The target is the DAC domain of the DNA integrity scanning protein DisA from Acetivibrio thermocellus.

Target sequence: DDEIIEVLRMMAPGTSLREGLDNILLARTGALIVIGDSEKVLSLVDGGFYINKDYTPAHIYELAKMDGAIILSKDLKKILYANALLVPDTSIPTAETGTRHKTADRVAKQTGEVVVSISQRRNIITIYMGSRKYILRET

Starting nanobody binder, numbered sequentially along the chain: EVQLVESGGGLVQPGGSLRLSCAASGFTFKDAVMSWVRQAPGKGLEWIGRINVGGKTYYNPSLKSLVTISRDNSKNTLYLQMNSLRAEDTATYYCARNKLVPGEGGRLRRAPAYWGQGTTVTVSS

Folding the sequences together gives this model.
Amino acid sequence: DDEIIEVLRMMAPGTSLREGLDNILLARTGALIVIGDSEKVLSLVDGGFYINKDYTPAHIYELAKMDGAIILSKDLKKILYANALLVPDTSIPTAETGTRHKTADRVAKQTGEVVVSISQRRNIITIYMGSRKYILRET
Amino acid sequence: EVQLVESGGGLVQPGGSLRLSCAASGFTFKDAVMSWVRQAPGKGLEWIGRINVGGKTYYNPSLKSLVTISRDNSKNTLYLQMNSLRAEDTATYYCARNKLVPGEGGRLRRAPAYWGQGTTVTVSS
């Protein structure tokens, strides 16, 4: 639908967001990123820090070195929170095997927000939206 | 419009037990972090505890042995069970919906943002 097409455009090669995600991928630090700070998302947060800085590829790269999630504004202009422990309902089923990917899948299903997971080990960026999963490969 | 209506208060003897209820409307209750706060006559607000979306509870250490917070998402209702009540537990008890707010150094915390009218509990012989 129109929402996923818009999300994929914002992550298209050459965009500022994609540059940040690719830098994290190459650094092999992994990441868990939520696009949107709806009350549903914020209600799942346990701890973390209020950041409220302009998004840049350099800023998200550095913040991704911390554990927990990064929460971006819906318009992608701000990094709002970092080091946020996301605690979704564990009864929500997931086919994922890694803890980060399980959390991302559950949060996306529970909140309807877009969640991006970046693998530490593989060259894969995964986008979760509701029950949908999209894999971005290296360019 | 957020509405929180507490009930179940009244007169109770020392050593007694009481369960307070809070009926919630105007928001999606199952997605909210909820808390109980009390205010004794002439005193400031005292946090009792909170319950997160998944049901995990956190309590004021000084009250932990006396209270239990629970929720029933199917009835949009928050509960406070109080046991072994003492005269010092006389207070107005408030149900609250929490928000995530920055604290010292930007560290995120949960704080009451929307409040009910309260229900009065009097512990007296």

Nothing here is measured in the laboratory; all structures and effects on binding are a model's predictions.

Would the G54A/G106N candidate be expected to bind better or worse than the starting design, our first baseline? About the same, so the baseline stays. Asn106 keeps glycine's backbone hydrogen bond with target Tyr50 and adds packing there, while binder position 54 still has no steady partner. Binder Val33 and Val53 lose their contacts with target Ser43, which may offset the gain.

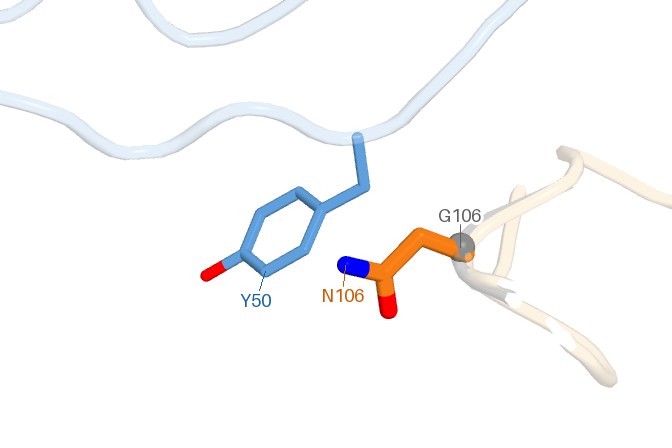
G106N beside target Tyr50, with the old residue gray, the new one orange and the target blue. Only one of the repeated predictions is pictured each time, with dashes for its possible hydrogen bonds; the text follows the consensus of the predictions, so the two can differ.

Does V53P/G106N outperform the baseline in predicted binding? Yes, and it becomes the new baseline. In CDR2, Pro53 rests on target Ser43 as valine did. In CDR3, Asn106 again adds packing to the backbone bond with target Tyr50. That contact may help, but this pair cannot show which edit deserves credit.

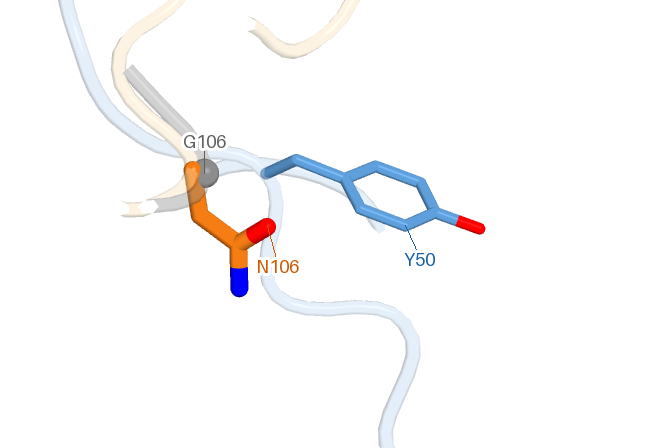
G106N, shown with target Tyr50.

Is R110H predicted to strengthen or weaken binding? To strengthen it, so the edit is carried forward. Arginine hydrogen-bonds to the backbone of target Leu42 and Val45; histidine keeps the Val45 bond and the packing against target Ser43. Binder Tyr58 also gains packing and a hydrogen bond with target Asp46. A compact ring may suit the end of this target helix better than a long, flexible side chain.

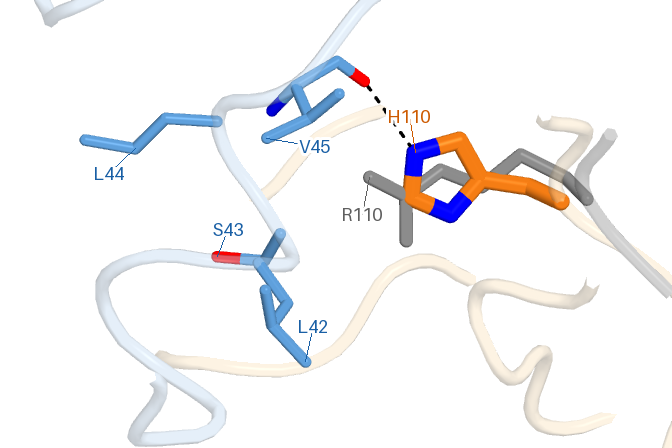
R110H with target Leu42, Ser43, Leu44 and Val45.

Does N52S undermine the baseline's modelled binding? Yes, and it is set aside. Asn52 only grazes target Ser43, and the shorter serine has no steady partner. Binder Lys99 gains contact with target Glu39, but these small shifts do not clearly explain the loss.

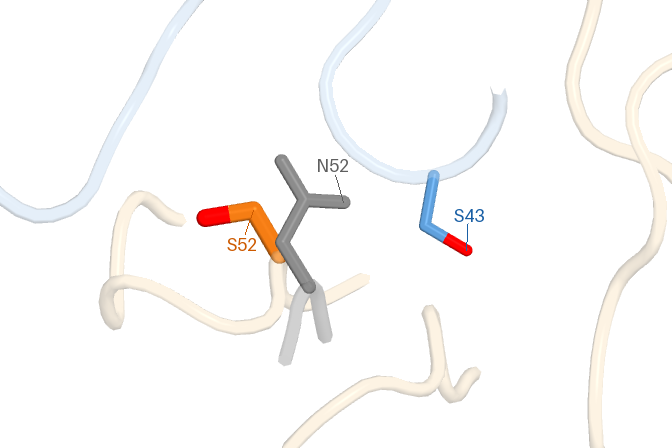
N52S near target Ser43.

Is A32G/K99E expected to bind less well than the baseline? Yes, far less well. Beforehand, Ala32 only brushes target Glu39 and Lys99 has no steady contact; afterward, the model cannot place the binder with confidence. Glycine may loosen CDR1, and glutamate may repel target Glu39, but neither effect is isolated.

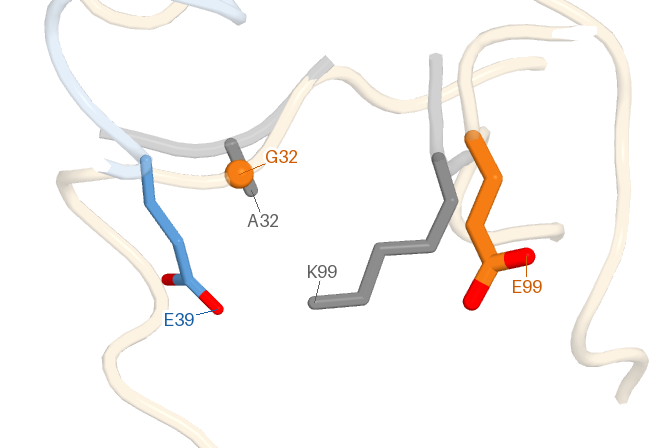
A32G/K99E with target Glu39.

If we swap in N52H/R107V, does the binder's predicted hold change? Not really, and the baseline stands. Where asparagine only grazed target Ser43, His52 hydrogen-bonds to its backbone and lies against target Val87. Val107 keeps arginine's contact with target Phe49 but gives up Gly47, Gly48 and a hydrogen bond to Asn83. Binder His110 also loses its packing against target Ser43. Gains and losses may cancel.

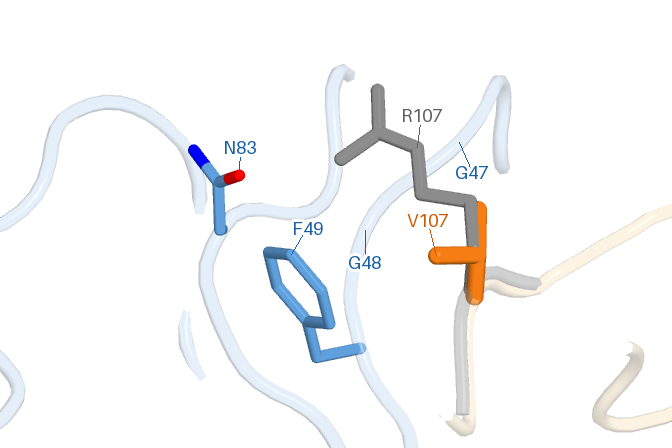
R107V with target Gly47, Gly48, Phe49 and Asn83.

Would D31Y be expected to bind better or worse than the baseline? Probably worse, so it is not kept. Both CDR1 residues pack against target Lys40 and make a backbone hydrogen bond to target Ser43. The contacts do not explain a difference, though aspartate's negative charge may suit the neighbouring lysine better.

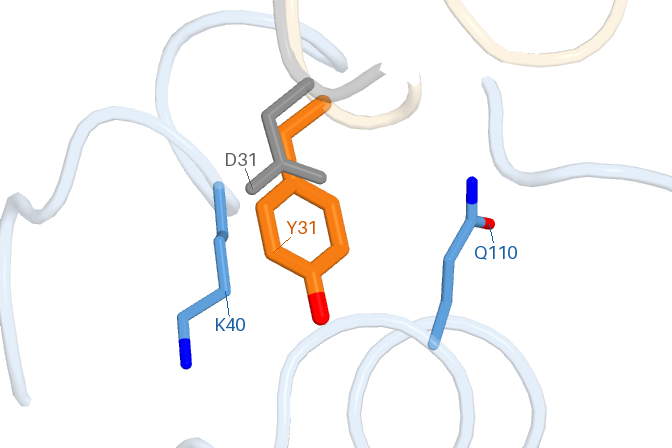
D31Y with target Lys40 and Gln110.

Does G54D/N106G outperform the baseline in computed binding? No, it underperforms by a wide margin. Unlike glycine, Asp54 presses against target Asp89, bringing negative charges together. Gly106 keeps the backbone bond with target Tyr50 but loses the packing. Binder Arg50 and Tyr58 lose their salt bridge and hydrogen bond to target Asp46, binder Asp31 loses its bond to target Ser43, and binder Lys30 nears the like-charged target Lys40. Repulsion plausibly unsettles the interface, though both edits may contribute.

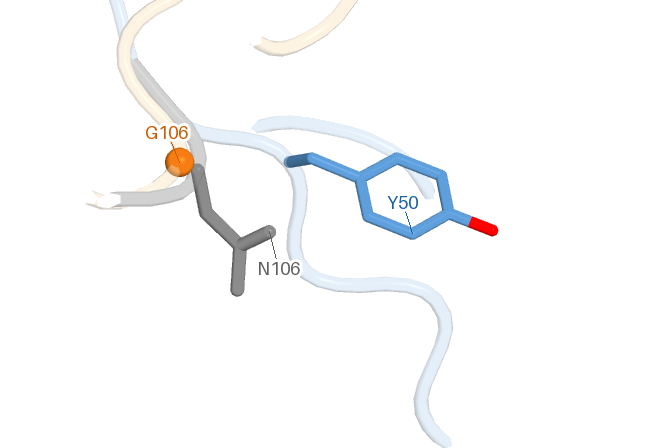
N106G beside target Tyr50.

Is R107N predicted to strengthen or weaken binding? To weaken it. Arginine lies along target Gly47, Gly48 and Phe49 and hydrogen-bonds to Asn83, whereas asparagine retains only Phe49. Binder Leu108 also loses touch with target Gly47. The longer side chain seems to cover this target loop better.

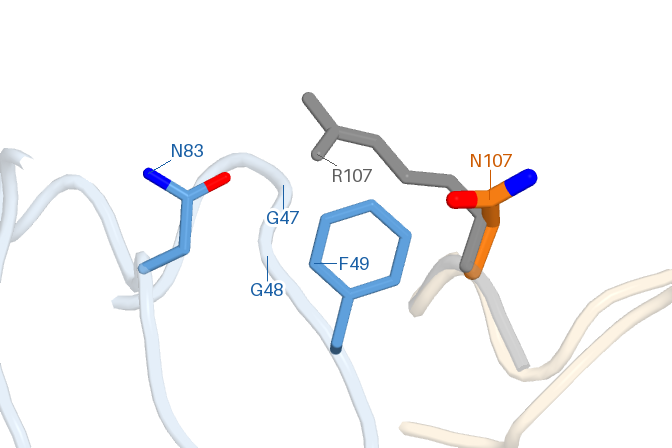
R107N with target Gly47, Gly48, Phe49 and Asn83.

Does R97K undermine the baseline's predicted binding? No, it keeps pace, without replacing the baseline. Lysine preserves arginine's salt bridge with target Glu39, suggesting that either positive side chain serves. Binder Arg50's salt bridge and Tyr58's packing with target Asp46 disappear at no evident cost.

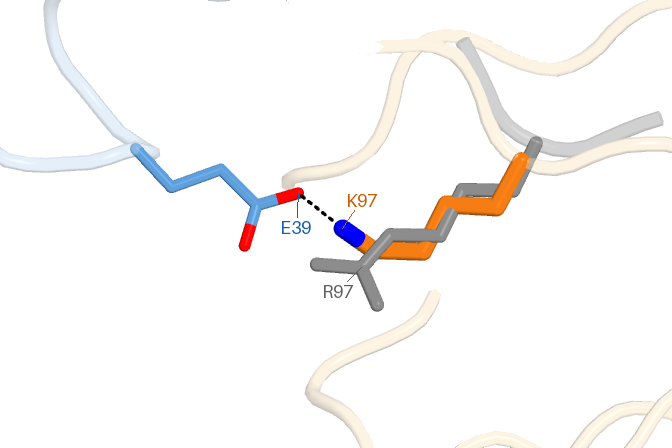
R97K beside target Glu39.

Is G105E expected to bind less well than the baseline? Yes, less well. Glycine and glutamate alike only skim target Phe49, but neighbouring binder Asn106 stops packing against target Tyr50. Glycine may allow a CDR3 backbone shape that glutamate disfavors.

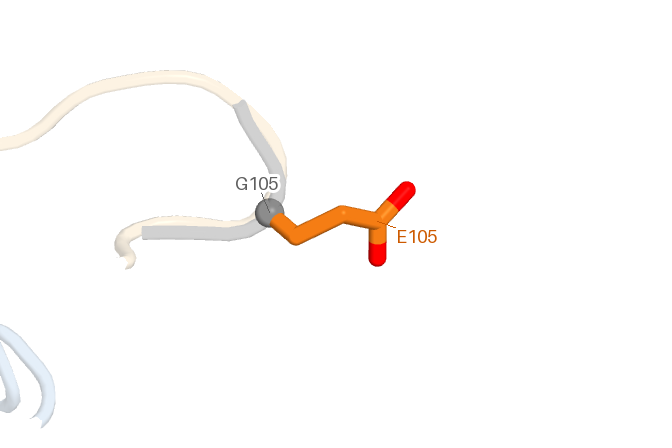
G105E, with no target residue close enough to be drawn.

If we swap in P53V/K56N, does the modelled hold change? Not appreciably, so neither edit is kept. Val53 retains proline's contact with target Ser43 and adds Leu44, while Asn56 loses lysine's faint touch on target Val87. Binder Tyr58 no longer packs against target Asp46. Proline therefore does not appear essential, at least alongside Asn56.

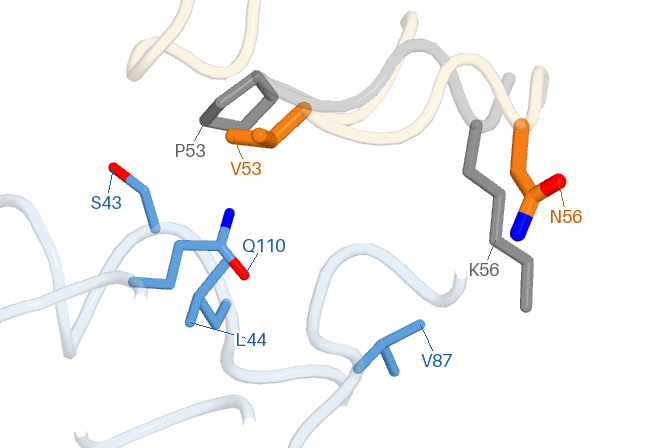
P53V/K56N with target Ser43, Leu44, Val87 and Gln110.

Would N106F be expected to bind better or worse than the baseline? Worse. Asparagine's backbone bond and packing with target Tyr50 give way to glancing contacts with target Gly48, Phe49 and Tyr50. Binder Leu108 loses target Gly47 and Tyr50, binder Tyr58 loses packing with target Asp46, and binder Lys30 approaches target Lys40. The bulky ring probably disturbs the close pairing of the two backbones.

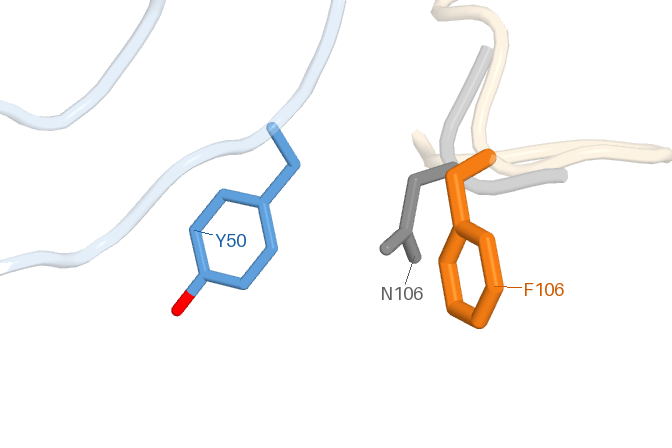
N106F beside target Tyr50.

Does R97Q outperform the baseline in predicted binding? No, it probably underperforms. Neutral glutamine loses the salt bridge with target Glu39 and finds no steady substitute. Binder Tyr58 and Leu108 let go of target Asp46 and Gly47, respectively, although binder Lys56 gains target Val87. Together with the tolerated lysine, this suggests that positive charge matters at position 97.

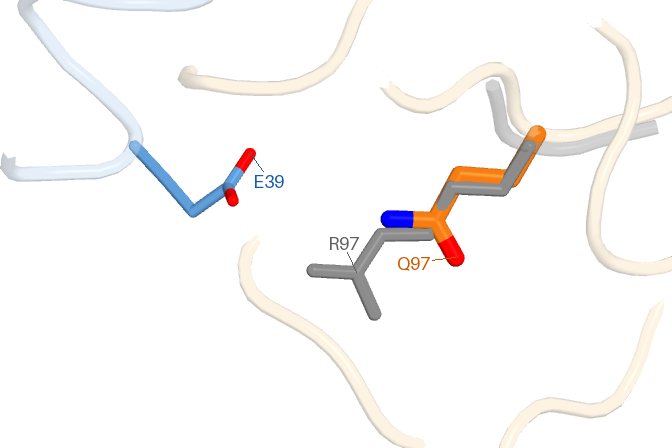
R97Q with target Glu39.

Is N106G alone predicted to strengthen or weaken binding? Probably to weaken it. The backbone bond with target Tyr50 survives, but the packing goes, as do binder Asp31's bond to target Ser43 and binder Tyr58's contacts with target Asp46. Asparagine thus seems useful, and the much larger loss with G54D/N106G points to an added penalty from Asp54.

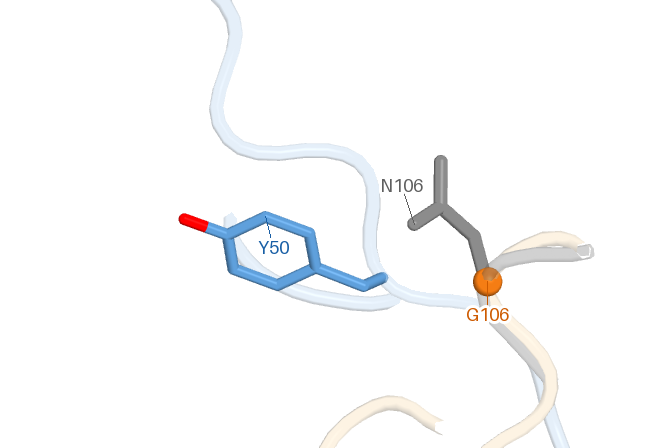
N106G, shown with target Tyr50.

Does G54A undermine the baseline's modelled binding? No, it builds on it and joins the baseline. Where glycine had no steady partner, alanine rests against target Asp89, without aspartate's repelling charge. Binder Asn52 now hydrogen-bonds to the backbone of target Val87, and binder Lys56 packs against that residue. Ala54 made no steady contact in the first candidate, so its benefit may depend on Pro53 or His110.

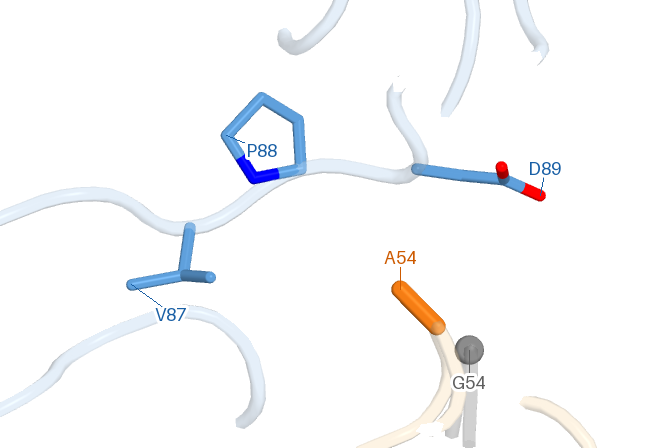
G54A with target Val87, Pro88 and Asp89.

Is T57V expected to bind less well than this baseline? No, just as well, and the baseline is unchanged. Neither threonine nor the similarly sized valine makes steady contact with the target, which fits the neutral result.

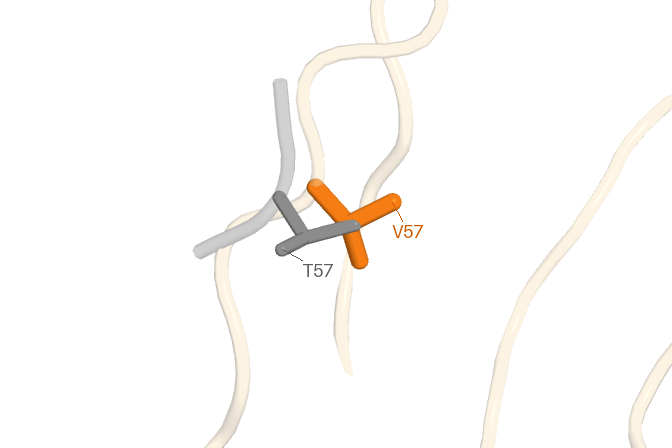
T57V, with no target residue near enough to be shown.

The best design of the series carries V53P/G54A/G106N/R110H. Its interface is modelled with confidence, and it is predicted to bind far better than the start.

Final sequence: EVQLVESGGGLVQPGGSLRLSCAASGFTFKDAVMSWVRQAPGKGLEWIGRINPAGKTYYNPSLKSLVTISRDNSKNTLYLQMNSLRAEDTATYYCARNKLVPGEGNRLRHAPAYWGQGTTVTVSS

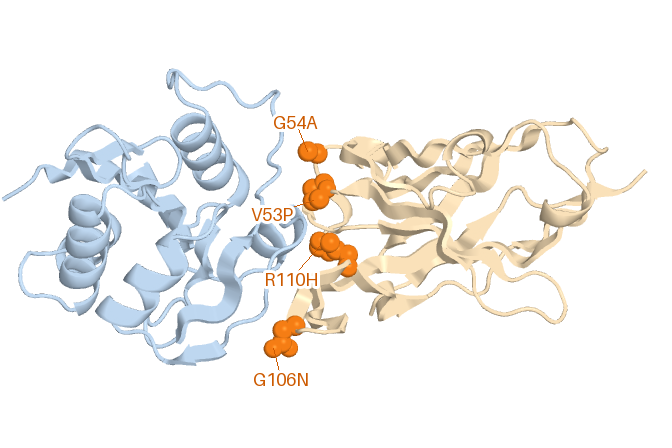
The whole final complex, with the target pale blue, the binder pale orange and the side chains that differ from the start as orange spheres.

The predictions favor a binder whose CDR3 lies closely along the target loop from Gly47 to Tyr50. Binder Asn106 and Leu108 pair with its backbone and pack against it, supported by glycine at 105 and a long arginine at 107. Binder Leu100 and Pro102 add nonpolar contacts, though they and Leu108 are never varied. Along the target helix, the predictions favor histidine at binder position 110, a positive charge at 97 facing target Glu39, and probably aspartate at 31 beside target Lys40. In CDR2, they favor asparagine over serine at 52 and, with Pro53 and His110 present, a small, neutral alanine at 54 against target Asp89. They disfavor a bulky ring at binder position 106, glutamate at 105, asparagine at 107, the A32G/K99E pair and, by inference, a negative charge at 54.